Mutating a nanobody against a DUF2344 domain-containing protein

The target, from unclassified Candidatus Omnitrophota, possibly one domain of the protein: MKLEVVFCKKGRLRYISHLDIVRLFQRAVRRSGVNVTLSQGFTPHYKIGFSNALKLGVESEGENSIFSIDGWIGQEEFKKRINEKLPEGVKIISCKKRF

The starting nanobody (VHH): QVQLVESGGGLVQPGGSLRLSCAASGSTSDDVLRGWYRQAPGKQRELVAHITTSGVTFYADSVKGRFTISRDNAKNTVYLQMNSLKPEDTAVYYCNEQSIKDLYDPPFGLEEKDSWGQGTQVTVSS

Here is the predicted structure of the unmutated complex.
């Protein structure tokens, strides 16, 4: 199952790199306990895709991401559990299941 | 490589409507963001609207309420319905497709570039 996610980045976090946003979500997932799919290999990571979003330093209310999920989770529970582990300035606004 | 074919541009009076189409061929992934950018003379290219495969949309503030992006998955085609057109909407409109990609998946470090159409002119003038 996949979740199509919209998130925002605002405030001082508009200045962090795209890779730092990726790392921030990796940490949030680990701390949330949500069963995001792990990649295979020697150094597994959570399978989270990101668009080539708006440029560094630009605030955004509509960044796109896709999370691969093992099993089932409700859209609102996913959003709540991840958002609780995100720093101020980054927040999942919505998500939609895609099978 | 994804190939994008745009159509529907033209000359229209203020308050008029146009519908742009963007047909895609060669795509092998549903993990994509497709949309429209525009560039007026002397200005930077800006996002107009984009849509995911599941139909999740985003609009620039300047077009909200006037423009509607939609998709027909069977035809792999994305549409931009432009209503209440204004002179400031005059620009070349480009169809774009981006991969929504996991940066840690191989091949790491290889740049995957966005796919762009050739652009279609929209002119709003009395």
């Amino acid at each position: 199952m996949k979740l199509e996610v919209v998130f925002c980045k605002k405030g001082r976090l508009r200045y962090i790199s795209h890779l730092d946003i990726v790392r921030l979500f990796q940490r949030a997932v680990r701390r949330s306990g949500v069963n995001v799919t792990l990649s295979q290999g020697f150094t597994p990571h959570y399978k989270i895709g990101f668009s080539n979003a708006l440029k560094l330093g630009v605030e955004s209310e509509g960044e796109n991401s896709i999370f691969s999920i093992d099993g089932w989770i409700g859209q609102e529970e996913f959003k709540k559990r991840i958002n609780e582990k995100l720093p101020e300035g980054v927040k999942i606004i919505s998500c939609k299941k895609r099978f | 490589q994804v190939q994008l074919v745009e159509s529907g541009g033209g000359l229209v009076q203020p308050g008029g409507s146009l519908r742009l189409s963007c047909a895609a061929s060669g795509s092998t992934s549903d993990d994509v963001l497709r949309g429209w950018y525009r560039q007026a003379p002397g200005k930077q290219r800006e996002l107009v609207a984009h849509i995911t495969t599941s139909g999740v949309t985003f609009y620039a503030d300047s077009v909200k309420g006037r423009f509607t992006i939609s998709r027909d998955n069977a035809k792999n085609t994305v549409y931009l319905q432009m209503n209440s057109l204004k002179p400031e909407d005059t620009a070349v409109y480009y169809c774009n497709e981006q991969s929504i990609k996991d940066l840690y998946d191989p091949p790491f470090g290889l740049e995957e570039k966005d796919s762009w159409g050739q652009g279609t002119q929209v002119t709003v003038s009395s």

Numbering is sequential along each chain and follows no antibody scheme. The site spans target strands and nearby helices and loops. The binder's CDR1 meets the target's basic K2 and R98, CDR2 lies against target E4, N64 and K96, and CDR3 runs past target F50 toward H45 and the helix bearing V22.

All structures and outcomes here come from computation, and none has been tested experimentally. Each round mutates the current lead, the best design so far.

1. What does D31T/S99G do to the starting nanobody? Prediction: computed binding goes down sharply. Binder D31 forms salt bridges with target K2 and R98 and rests on I66, while binder S99 only grazes the target. The variant has no reliable pose. Threonine cannot supply the charge, and glycine may loosen CDR3, so either mutation could be responsible.

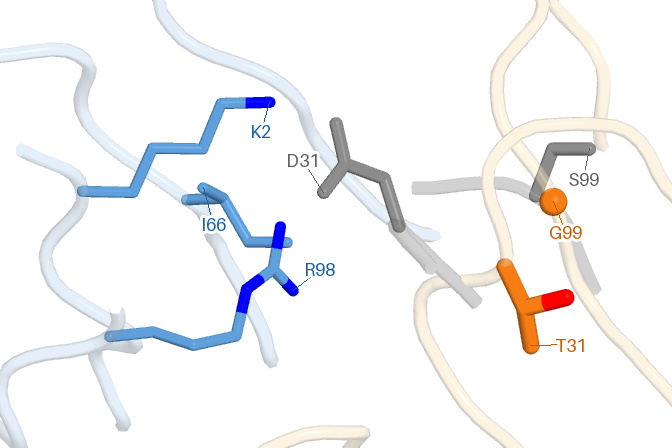
D31T/S99G laid onto the earlier pose near target K2, I66 and R98, with old side chains gray, new ones orange and target residues blue. Each close-up shows one of several predicted models, with close polar atoms joined by dashes; the description keeps to bonds found in a majority of the models.

2. How does T53R/V56L fare in CDR2? Prediction: it outperforms the start in silico and becomes the current lead. Binder T53 hardly reaches the target, whereas R53 lies against target R98. Binder V56 touches only target K96, but the longer leucine also reaches E4, V5, V6 and C95. Fuller packing against these strands plausibly explains the gain, though the mutations' shares cannot be separated.

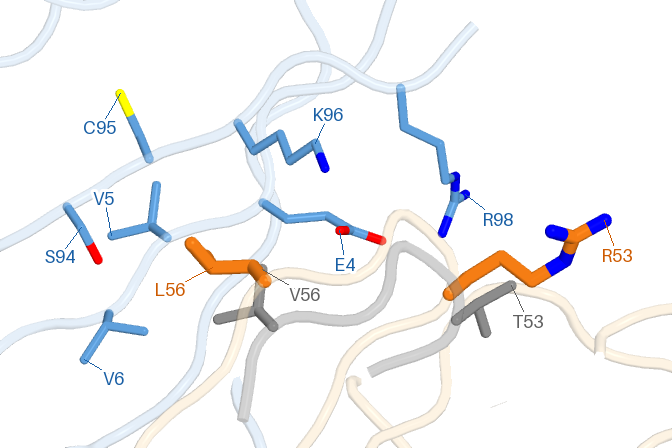
T53R/V56L with target E4, V5, V6, C95, K96 and R98.

3. What follows from H50Q/I100K? Prediction: the modelled interaction gets much weaker. In the current lead, H50 hydrogen-bonds to target N64, and I100 nestles against target G49, F50, S51, S65 and I66. No dependable pose emerges for the variant. Placing a charge in that snug spot is probably costly, although glutamine at binder position 50 may contribute.

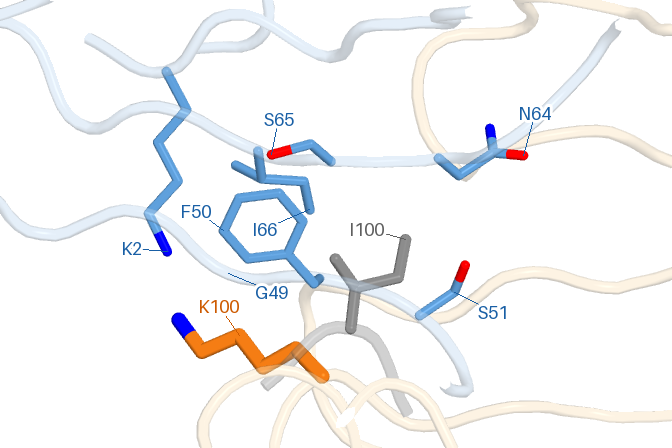
I100K superimposed on the earlier pose, with target G49, F50, S51, S65 and I66.

4. What about the aromatic pair D31W/S54Y? Prediction: it is far inferior by the score. Tryptophan cannot keep the salt bridges of binder D31. Binder S54 hydrogen-bonds to target E4 and K96 and sits against R98, where a tyrosine may not fit. Both explanations are inferences, since the variant cannot be placed with confidence.

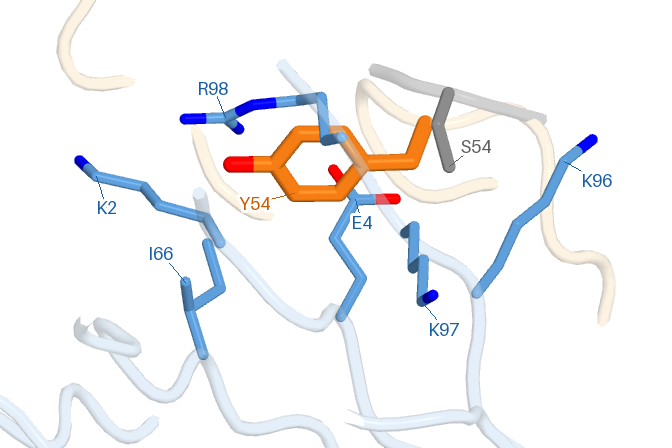
S54Y laid onto the earlier pose among target E4, K96 and R98.

5. Where does L33I/H50F leave us? Prediction: computed binding is about unchanged, and the current lead stays. Either side chain at binder position 33 touches target N64. Binder F50 gives up histidine's hydrogen bond to that residue and instead packs against it and target V6. Other contacts come and go, so the gains may simply offset the losses.

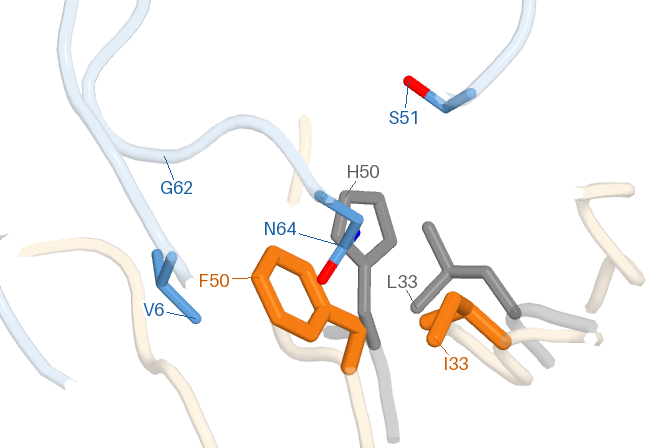
L33I/H50F with target V6, S51, G62 and N64.

6. What is the effect of D30Y/L56N? Prediction: the variant underperforms in silico by a wide margin. The backbone hydrogen bond between binder D30 and target R98 disappears. Binder N56 retains only target K96 from the leucine's broad patch, and its neighbours R53 and S54 lose contacts too. A polar residue here may unseat CDR2, but the tyrosine could share the blame.

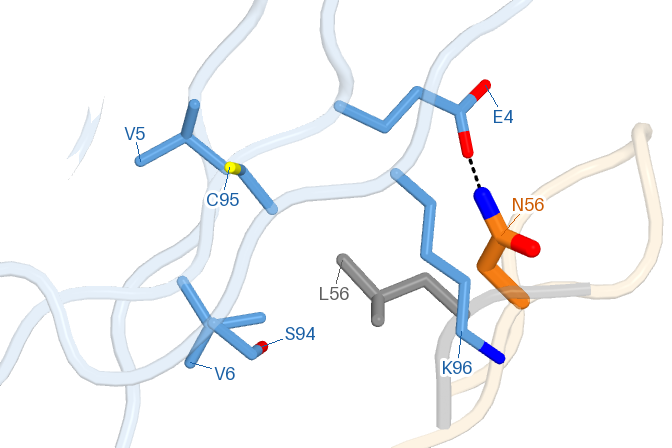
L56N beside target E4, V5, V6, C95 and K96.

7. How does D30N/Y104F compare? Prediction: it is roughly level by the score and is not kept. Binder N30 preserves the backbone hydrogen bond to target R98. Binder F104 still meets target L19, V22 and H45, though no longer Q26, and binder D105 gains a hydrogen bond to target H45. Neither the charge at 30 nor the hydroxyl at 104 appears essential.

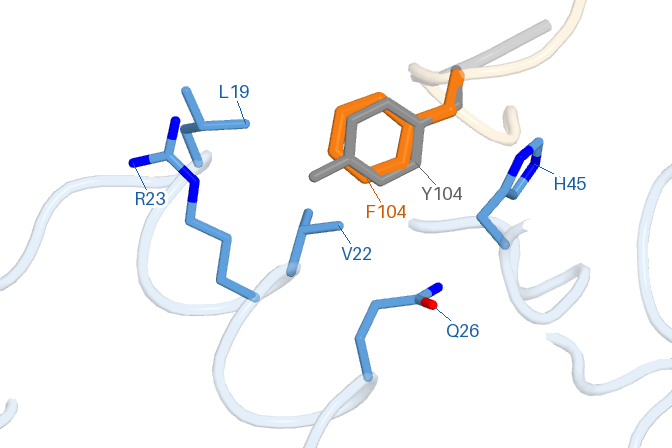
Y104F with target L19, V22, Q26 and H45.

8. What happens with S54E/L103N? Prediction: computed binding goes down steeply. Binder S54 hydrogen-bonds to target E4, so glutamate would bring both bulk and a like charge to that spot. Binder L103 leans on target H18 and V22, packing for which polar asparagine seems less suited. Without a trustworthy pose for the variant, either cause remains possible.

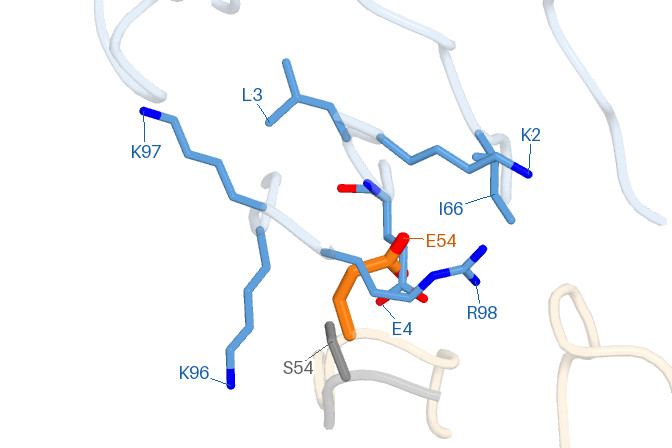
S54E placed on the earlier pose near target E4, K96 and R98.

9. And the adjacent CDR3 mutations S99I/I100D? Prediction: the modelled interaction gets far weaker. Binder S99 merely brushes the target, while I100 fills the patch around target F50 and I66. The variant's pose is uncertain, but aspartate would probably pay heavily for shedding water there. Both signs of charge at position 100 now accompany large losses, each alongside another mutation.

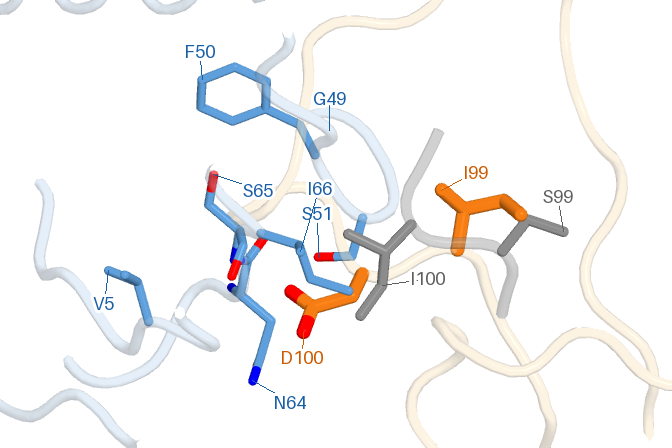
S99I/I100D laid onto the earlier pose, with target G49, F50, S65 and I66.

10. What does T52I/S54N bring? Prediction: it greatly underperforms the current lead in silico. Binder T52 and S54 both hydrogen-bond to target E4. Isoleucine has no hydroxyl, and asparagine holds its polar group farther out than serine does. No convincing pose results, and disruption of this compact arrangement is a reasonable guess at why.

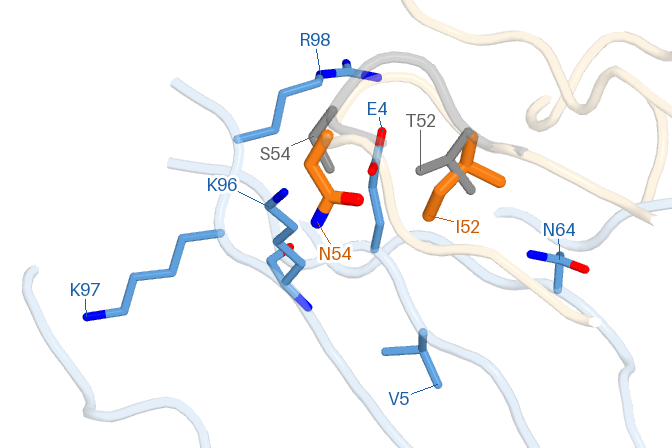
T52I/S54N superimposed on the earlier pose beside target E4, K96 and R98.

11. How does K101L/L103I turn out? Prediction: it is superior by the score and becomes the current lead, retaining T53R/V56L. Binder L101 keeps lysine's backbone-to-backbone hydrogen bond with target F50. Binder I103 holds on to target V22 but leaves H18. Elsewhere, binder F58 gains packing against target V6 and I93, while binder Y104 loses target Q26 and binder D114 loses its hydrogen bond to target N52. These mixed changes do not clearly explain the improvement.

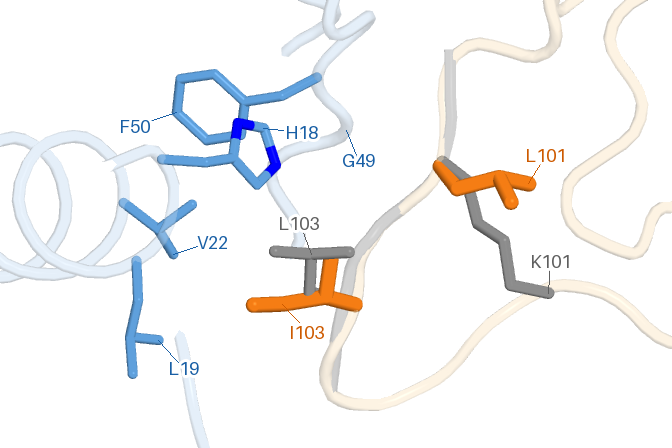
K101L/L103I with target H18, L19, V22, G49 and F50.

12. What comes of F58Y/S99E? Prediction: computed binding goes down. Binder Y58 adds a hydrogen bond to the backbone of target E61 and stays against G62, but lacks phenylalanine's contacts with V6 and I93. Binder E99, like the serine, only skims target F50 and S51. The new bond may not repay the lost nonpolar packing, though the added charge could also matter.

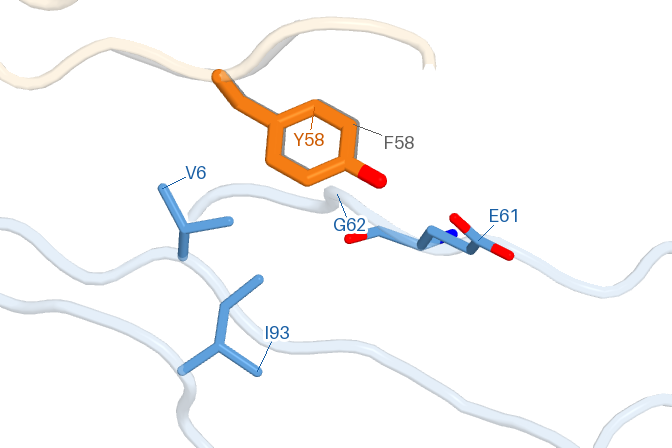
F58Y among target V6, E61, G62 and I93.

13. Which way does T52A/Y104P go? Prediction: the modelled interaction gets weaker. Binder A52 still touches target E4 but loses the hydrogen bond. Binder P104 keeps target H45 while giving up L19 and V22 on the helix. Either loss could account for the result, and proline may also bend CDR3 differently.

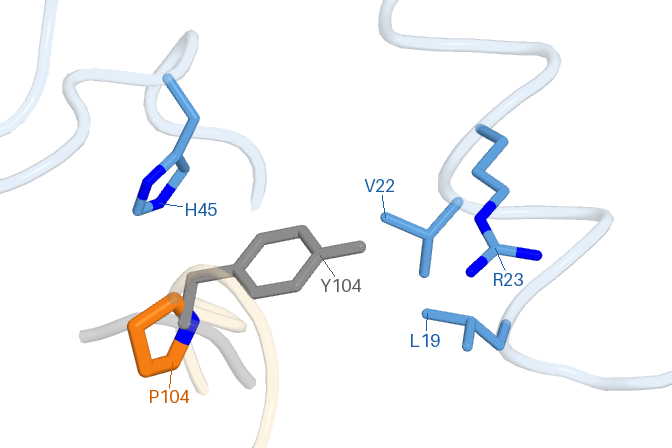
Y104P with target L19, V22, R23 and H45.

14. What about I100F/Y104P? Prediction: this pair is inferior by the score. Binder F100 keeps the isoleucine's partners and adds target S51 and N64, but binder P104 makes no lasting contact. Binder H50 also loses a hydrogen bond to the backbone of target G62. Losing the ring at 104 is a plausible cost, and the larger residue at 100 may shift the fit.

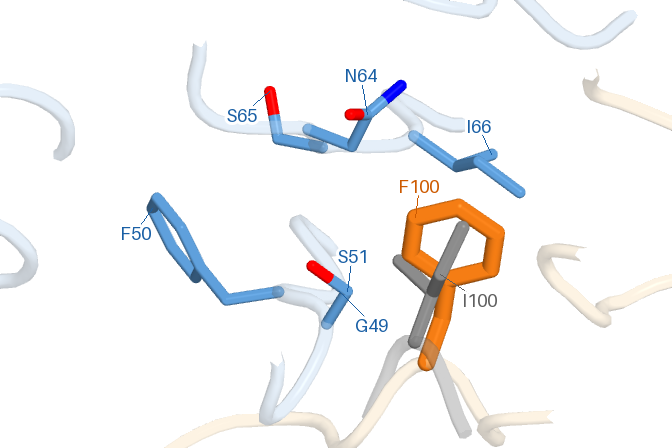
I100F with target G49, F50, S51, N64, S65 and I66.

15. How does L33I/I100F perform? Prediction: the predicted affinity decreases. Binder I33 maintains the contact with target N64, which binder F100 now reaches as well. However, binder D31 leaves target I66, and binder R53 has its charge close to that of target R98. Because L33I is part of the neutral pair in round 5, suspicion falls mainly on phenylalanine: touching more residues need not mean fitting better.

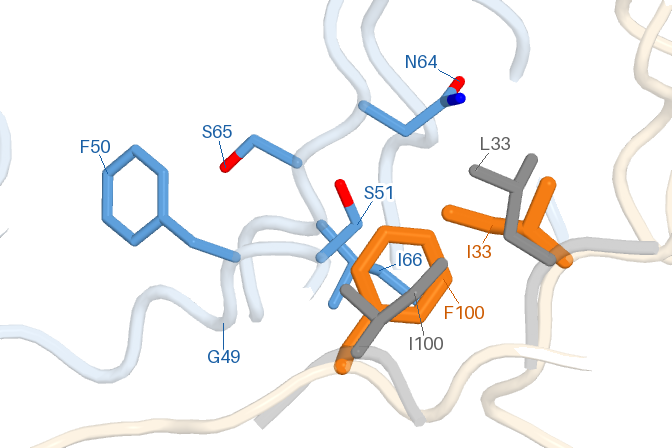
L33I/I100F near target F50, N64, S65 and I66.

16. What does I100F/D102T do? Prediction: computed binding goes down a long way. Binder F100 again spreads onto target S51 and N64, and binder H50 again loses its bond to target G62. Binder D102 hydrogen-bonds to target H45 and packs against H45 and I48, whereas threonine keeps only I48. The drop exceeds those of the other I100F pairs, suggesting that the link to H45 matters.

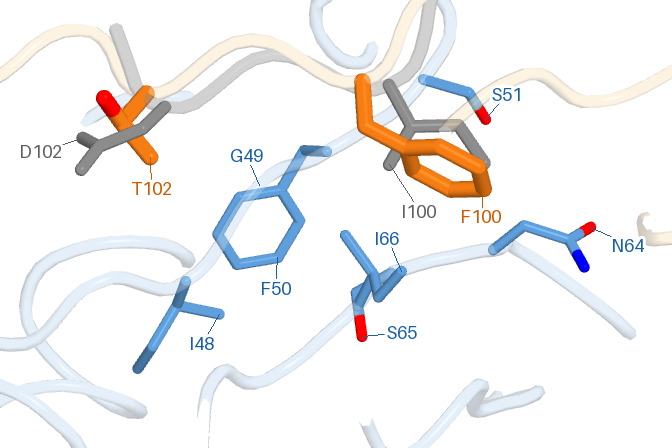
I100F/D102T with target I48, G49, F50, N64 and I66.

The best design is the lead from round 11, carrying T53R/V56L/K101L/L103I. Its predicted affinity increases greatly over the start, and its interface is modelled with confidence.

Its sequence: QVQLVESGGGLVQPGGSLRLSCAASGSTSDDVLRGWYRQAPGKQRELVAHITRSGLTFYADSVKGRFTISRDNAKNTVYLQMNSLKPEDTAVYYCNEQSILDIYDPPFGLEEKDSWGQGTQVTVSS

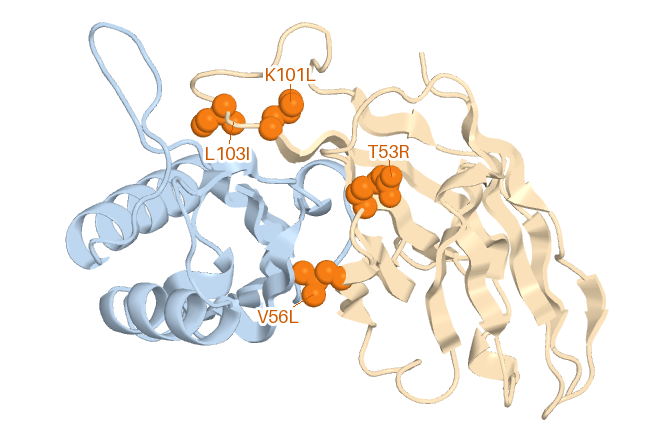
The final complex, with the target pale blue, the binder pale orange and side chains that differ from the start as orange spheres.

What, then, does this target want from a binder? Since mutations come in pairs, the preferences are inferred. In CDR1, the predictions favor an acidic D31 facing target K2 and R98. In CDR2, they favor small hydroxyl residues at 52 and 54 beside target E4, R53 together with a leucine at 56 that spreads across the strands, and F58 against target V6 and I93.

In CDR3, they favor isoleucine at 100 against target F50 and I66, backbone pairing from 101 to target F50, and D102 bonded to target H45. The aliphatic pair L101 and I103 scores well, as does an aromatic ring at 104 against target L19 and V22. Binder positions 30, 33 and 50 appear to allow some variation. The predictions argue against removing the charge at 31, enlarging 54, making 56 or 103 polar, putting a charge or a ring at 100, and placing proline at 104.